# Substitutions in a minibinder against a Pseudomonadota ATPase

The target is an ATPase from Pseudomonadota, possibly a single domain of it.

Target sequence: MTTITHATIVMERTYNAAPARVFHAWEDRKARERWQAPDETIQIRYEDADFRQGGRDVARCIEADGAEFLATVYYLEIRRDQRIVFTEAVAQRNANVSAALISVELSSVKTGTLQRVTMQIASFDESGMEKGYEHGWGMALDNLAKEFEQ

Starting binder: DESDEELEARVERMLDRLEKKADKLEKKAKKKGDKKTAKGAKKIKKVVKKFKKDPNADDLEELIDLIIEIRVSVSPFLFYYLYKFLRRRSR

Predicted starting complex, target first:
């Protein structure tokens, strides 16, 4: 009811693309607006994007019926082509529903890139967002593969 | 803040969409011979009907687990609204 639910989720994907291409898909605001949307009912729109160590993103997640969630991201560490570490706070109507530390690691493998994403989640007040992160990011990381089909 | 009536209507619309997507997924999975996905999608439809008649936490958790397991293409914010809906009913 008034507690914080904690979860740690690790997701791995192998992409048929070099680490620099995978990194660029995280770096590019327009790419993120495409692949981070889990399905056609959500539009992702970045109102601010500053992809650098110490930078901040502000993104809106807009549901088909007009409901909106706001994601605020702070980049804590960026190592080109290798690592991206950031926080993400999600809010609706000025109330935070979750916060997470997200770590992305990219490793070169023979067939392309092994990507590991680790999410350490604080879900507030029984919001269910720990399950939302698992579902939503799982879908997004599947969509990320589509950026490399050219 | 959303009224109870507005939240209930939103949840109904989202569950109807989930049912439709599960139905499409079941048919696609059957054509591909993907029995696990077809079974999961059919189960989602059953649990949605049960949840609509008698909203409860156990059916919600089962529904969420199924959605994640077979990767139904629905908004992750569905879970947020379903939990919110249950919390308001328990007041």

All structures and changes in binding described here are computed predictions, not measurements.

## Round 1

Problem: What does Tyr83Leu, in binder helix 4, do to binding?

Solution: It is predicted to diminish binding. Tyrosine rests against target Ser127 and Gly128, which leucine only grazes. A broad ring probably covers this loop better than a shorter, branched side chain. The starting design remains the parent.

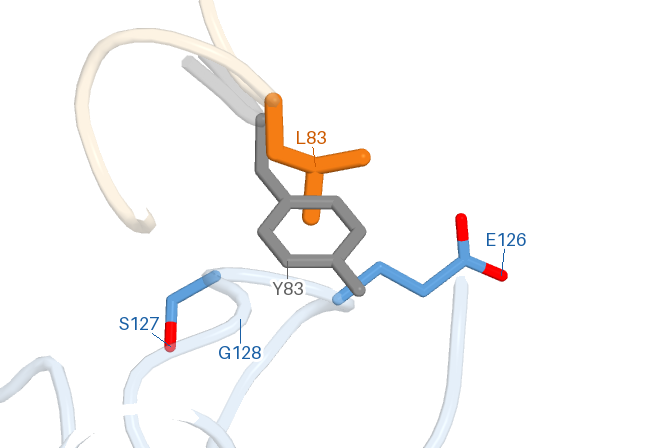
Tyr83Leu beside target Glu126, Ser127 and Gly128, with the old side chain gray, the new one orange and target residues blue. Throughout, dashed lines are the polar contacts of just the one model drawn; some don't hold up in repeat predictions, and the text doesn't count them.

## Round 2

Problem: How does the binder fare with Glu2Tyr/Ser75Phe/Arg87Lys?

Solution: Predicted binding diminishes. Tyr2 reaches target Gln92 and Arg93, and Lys87 shifts a hydrogen bond from the backbone of target Glu126 to that of Asp125. In the binder loop before helix 4, Phe75 adds nonpolar contact but gives up serine's hydrogen bond to target Glu63. Crowding a polar site may be costly, though no substitution is isolated. The parent stays.

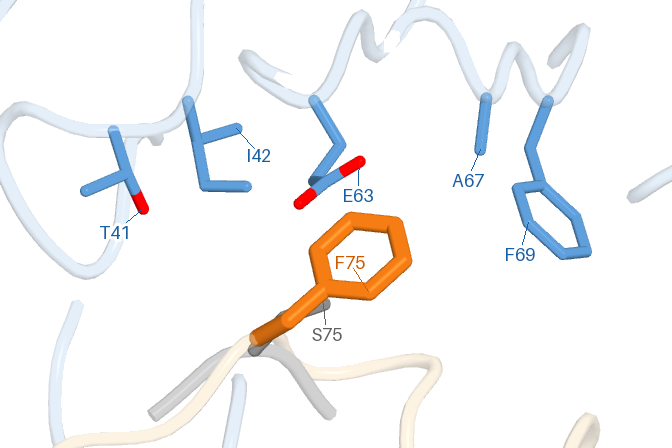
Ser75Phe near target Ile42, Glu63, Ala67 and Phe69.

## Round 3

Problem: What follows from Arg10Tyr/Arg17Lys/Phe77Leu?

Solution: The trio is predicted to diminish binding sharply and is dropped. In helix 1, Tyr10 loses the salt bridge to target Asp65, while Lys17 forms one. In helix 4, Leu77 keeps target Phe69 and Met129 but loses Ile42, Cys61 and Glu63. Poorer filling of this largely hydrophobic patch is one possible cause.

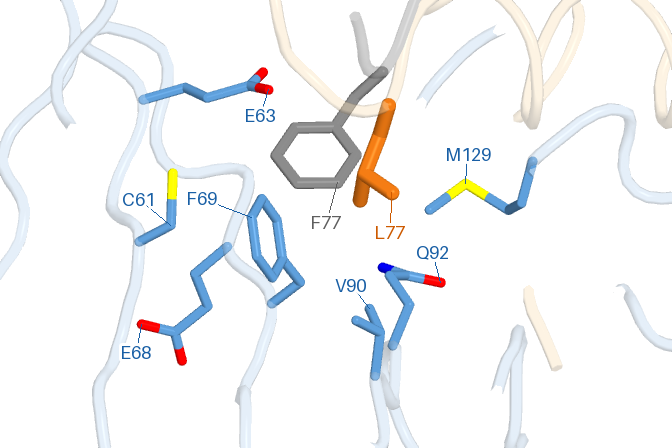
Phe77Leu among target Cys61, Glu63, Phe69, Gln92 and Met129.

## Round 4

Problem: What is the effect of Ser73Pro, in the loop before helix 4?

Solution: It is predicted to boost binding, and this design becomes the parent. Both serine and proline merely brush target Asp39 and Met139, so direct contacts explain little. Proline restricts the backbone and may hold the loop in a shape suited to the target.

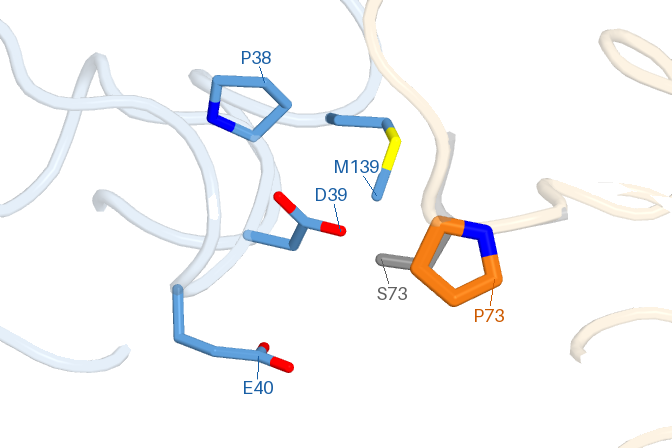
Ser73Pro near target Pro38, Asp39, Glu40 and Met139.

## Round 5

Problem: How does Asp65His/Ser75Phe/Phe79Gln compare with the parent?

Solution: It is predicted to diminish binding greatly, so the parent stands. Binder His65, in helix 3, lacks aspartate's salt bridge to target Lys131. Phe75 again forfeits the hydrogen bond to target Glu63, and Gln79 loses the contact that phenylalanine makes with target His135. Any of these losses could contribute.

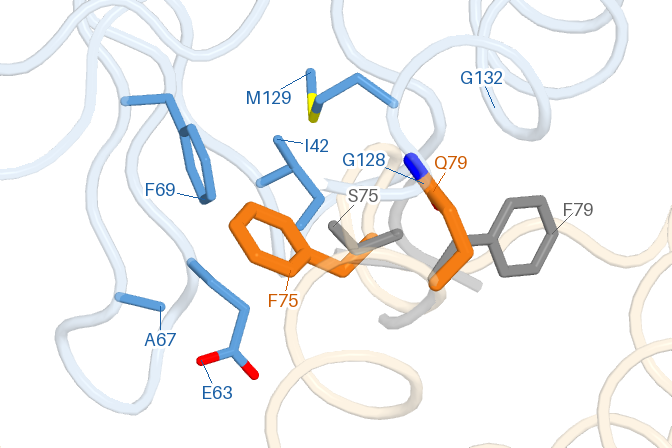
Ser75Phe and Phe79Gln with target Ile42, Glu63, Phe69 and Gly132.

## Round 6

Problem: What happens with Tyr80Phe, in helix 4?

Solution: Predicted binding is essentially unchanged, and the parent keeps tyrosine. Either ring lies against target Phe69, Gln92, Val97 and Ser127, which suggests that the hydroxyl is dispensable.

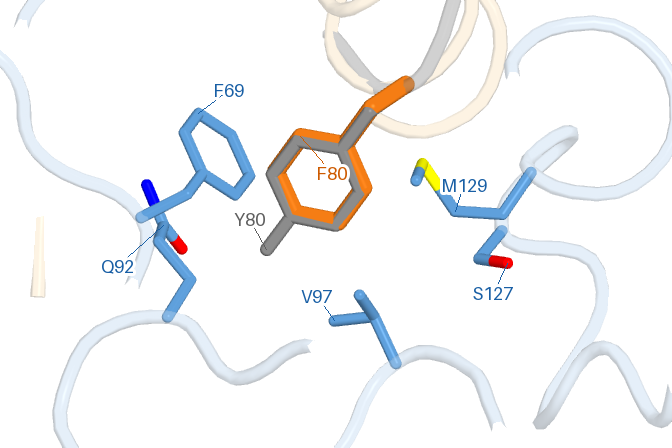
Tyr80Phe beside target Phe69, Gln92, Val97 and Ser127.

## Round 7

Problem: Does Arg71Lys/Lys84Leu/Arg87Lys alter binding?

Solution: Predicted binding holds steady, and the set is not adopted. Like arginine, the loop's Lys71 pairs with target Asp142 while sitting near the positive target Arg13. Binder position 84 stays out of contact, and Lys87 bonds to the backbone of target Asp125 instead of Glu126. Keeping the positive charges at 71 and 87 may preserve their roles.

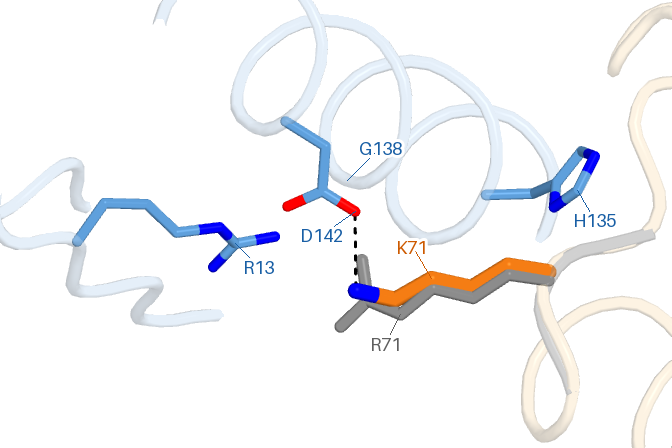
Arg71Lys near target Arg13, His135 and Asp142.

## Round 8

Problem: What comes of Asp1Phe/Met14Phe/Phe77Met?

Solution: Binding is predicted to stay about level, so the parent is retained. Binder position 1 still only skims target Arg93, while Phe14 settles against target Glu63. Met77 loses target Ile42 and Met129, keeps Cys61, Glu63 and Phe69, and adds Ala67 and Glu68. Flexible methionine may fit this patch better than leucine, although the accompanying substitutions cloud the comparison.

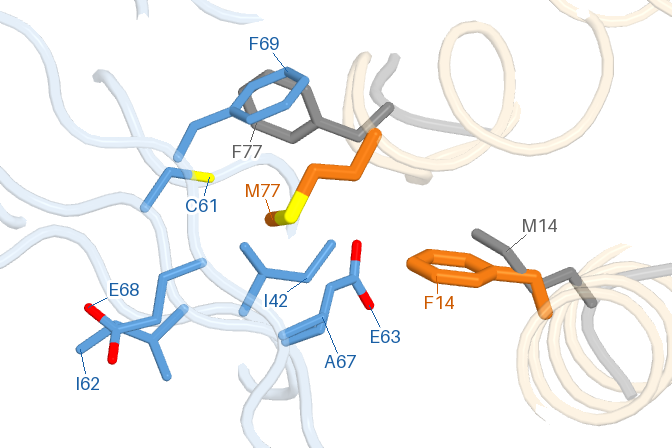
Phe77Met and Met14Phe with target Ile42, Cys61, Glu63 and Phe69.

## Round 9

Problem: How does the interface respond to Arg71Tyr/Pro73Val/Tyr80Gln?

Solution: The combination is predicted to diminish binding substantially and is discarded. Tyr71 replaces the salt bridge to target Asp142 with hydrogen bonds and packing along that helix. Val73 touches the target more than proline does, and Gln80 hydrogen-bonds to target Gln92 but loses Val97. Binder Val74 also loses its backbone bond to target His135. The new contacts apparently cannot offset removing a charge, a loop restraint and an aromatic ring together.

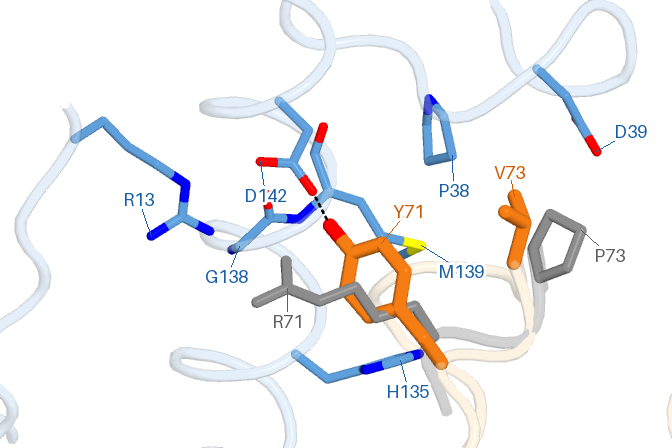
Arg71Tyr and Pro73Val near target Pro38, Asp39, His135, Met139 and Asp142.

## Round 10

Problem: What does Arg13Gln/Lys21Leu/Arg71Asn do?

Solution: It is predicted to diminish binding, leaving the parent in place. In helix 1, Gln13 and Leu21 give up salt bridges to target Asp65 and Asp39, respectively. Asn71 offers target Asp142 only a hydrogen bond. Lost attraction to these acidic residues probably outweighs any relief from repulsion by target Arg13.

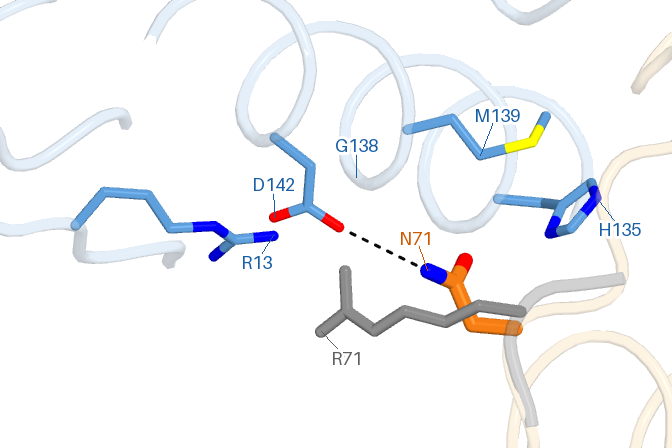
Arg71Asn near target Arg13, Met139 and Asp142.

## Round 11

Problem: What is the outcome of Ser75Ile/Pro76Gln/Arg87Tyr?

Solution: Predicted binding diminishes steeply, and the set is rejected. Ile75 cannot supply serine's hydrogen bond to target Glu63. At the start of helix 4, Gln76 keeps target Gly132 but loses Pro38 and Gly136, a surface that compact proline may fit more closely. Tyr87 lacks arginine's bond to the backbone of target Glu126. The individual costs cannot be separated.

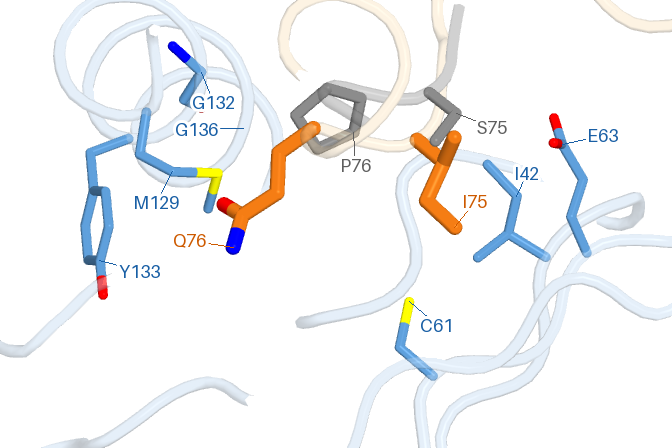
Pro76Gln and Ser75Ile among target Ile42, Glu63, Gly132 and Gly136.

## Round 12

Problem: How does Val74Thr/Ser75Asn/Tyr83Asn perform?

Solution: These substitutions are predicted to diminish binding and are not kept. With Thr74, the loop's backbone bond from that position to target His135 disappears. Asn75 preserves the hydrogen bond to target Glu63 and adds a backbone bond to Asp39, while Asn83 loses target Gly128. Keeping the Glu63 bond is evidently not enough, and losing the ring at 83 may matter, as in round 1.

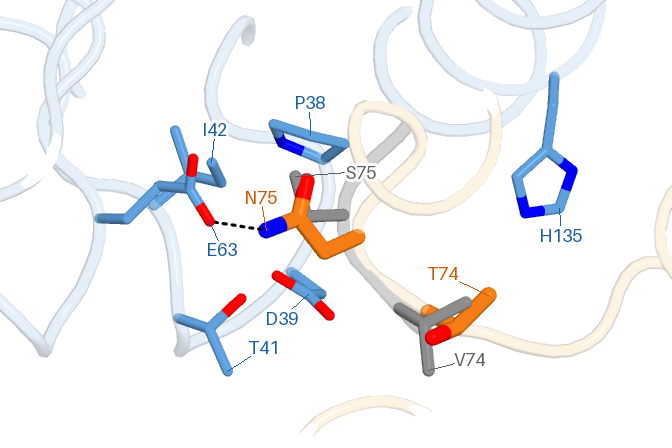
Ser75Asn and Val74Thr near target Asp39, Ile42, Glu63 and His135.

## Round 13

Problem: What does Met14Lys, in helix 1, change?

Solution: Predicted binding hardly moves, so methionine stays. Methionine has only faint contact with target Glu63, whereas lysine forms salt bridges with both Glu63 and Asp65. However, binder Arg13 loses its own bridge to target Asp65, so the new charge may largely replace an existing interaction.

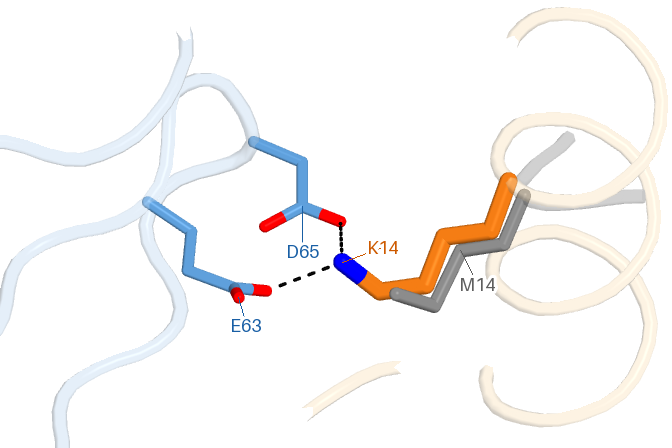
Met14Lys beside target Glu63 and Asp65.

## Round 14

Problem: What results from Arg17Leu/Ile67Leu/Arg87Glu?

Solution: Binding is predicted to diminish markedly, and the parent is kept. Leu17 only grazes target Thr41, and Leu67, in helix 3, loosens isoleucine's contact with target His135. Glu87 loses the hydrogen bond and packing with target Glu126. Its negative charge may be repelled by that acidic loop, though it is not tested alone.

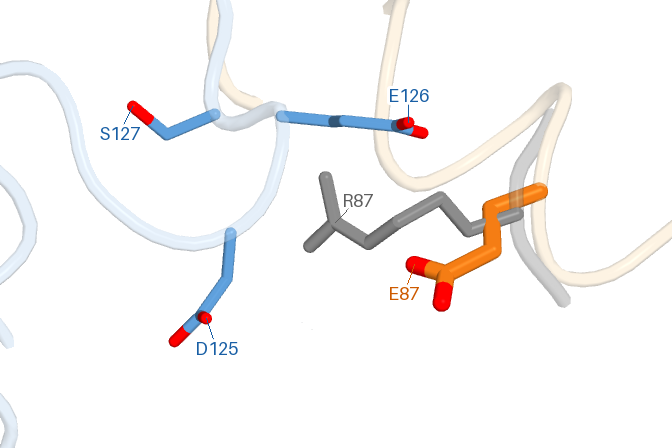
Arg87Glu near target Asp125, Glu126 and Ser127.

## Round 15

Problem: What is the effect of Val48Ala/Ile64Ala/Ile70Val?

Solution: The set is predicted to boost binding and becomes the parent. Binder positions 48, in helix 2, and 70, in helix 3, make no lasting target contact before or after. Ala64 still touches target Lys131, which gains a salt bridge from binder Glu61. Smaller side chains might let helix 3 settle differently, but that bridge also appears in poorer designs, so the contacts do not fully explain the gain.

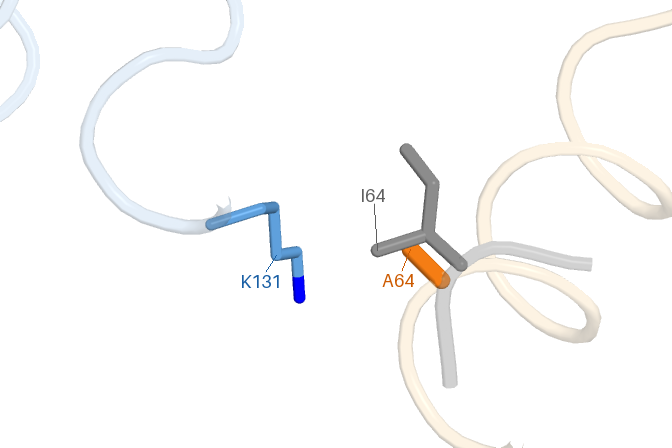
Ile64Ala beside target Lys131.

## The final design

The best design carries Val48Ala/Ile64Ala/Ile70Val/Ser73Pro. It is predicted to bind better than the starting binder, and its interface is modelled with confidence.

Final binder: DESDEELEARVERMLDRLEKKADKLEKKAKKKGDKKTAKGAKKIKKVAKKFKKDPNADDLEELADLIIEVRVPVSPFLFYYLYKFLRRRSR

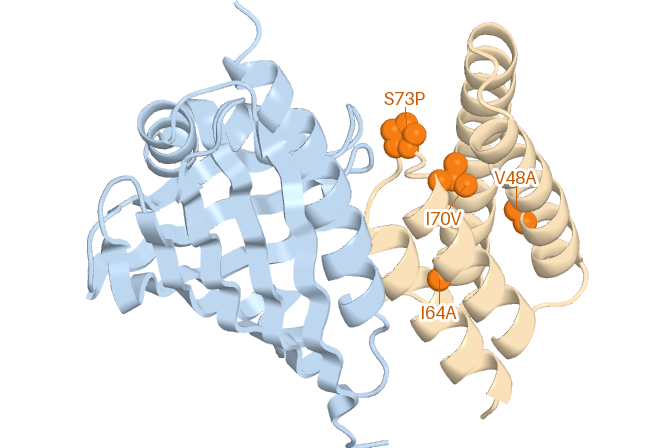
The whole final complex, with the target pale blue, the binder pale orange and side chains that differ from the start as orange spheres.

## What this target wants

The predictions favor a largely aromatic face on binder helix 4. Phe77 and a ring at 80, either tyrosine or phenylalanine, cover the patch around target Phe69. Phe79 meets target His135, Tyr83 covers target Ser127 and Gly128, and compact Pro76 fits against target Gly132 and Gly136.

In the preceding loop, they favor proline at 73, small polar serine at 75, and backbone bonds from Val72 and Val74 to target His135. In helix 3, Ile67 and Ile68 lie against that same histidine, while binder Glu61 and Asp65 pair with target Lys131. Alanine suffices at 64 alongside Ala48 and Val70.

Elsewhere, they favor arginine or lysine at 71 and 87, facing target Asp142 and the Asp125–Glu126 loop, and positive residues on helix 1, facing target Asp39, Glu40 and Asp65.

The predictions argue against shrinking Tyr83 and, less certainly because these changes come in groups, against bulk at 75, leucine at 77, glutamine at 76, 79 or 80, and removing or reversing the paired charges. Added contacts alone are a poor guide to predicted binding.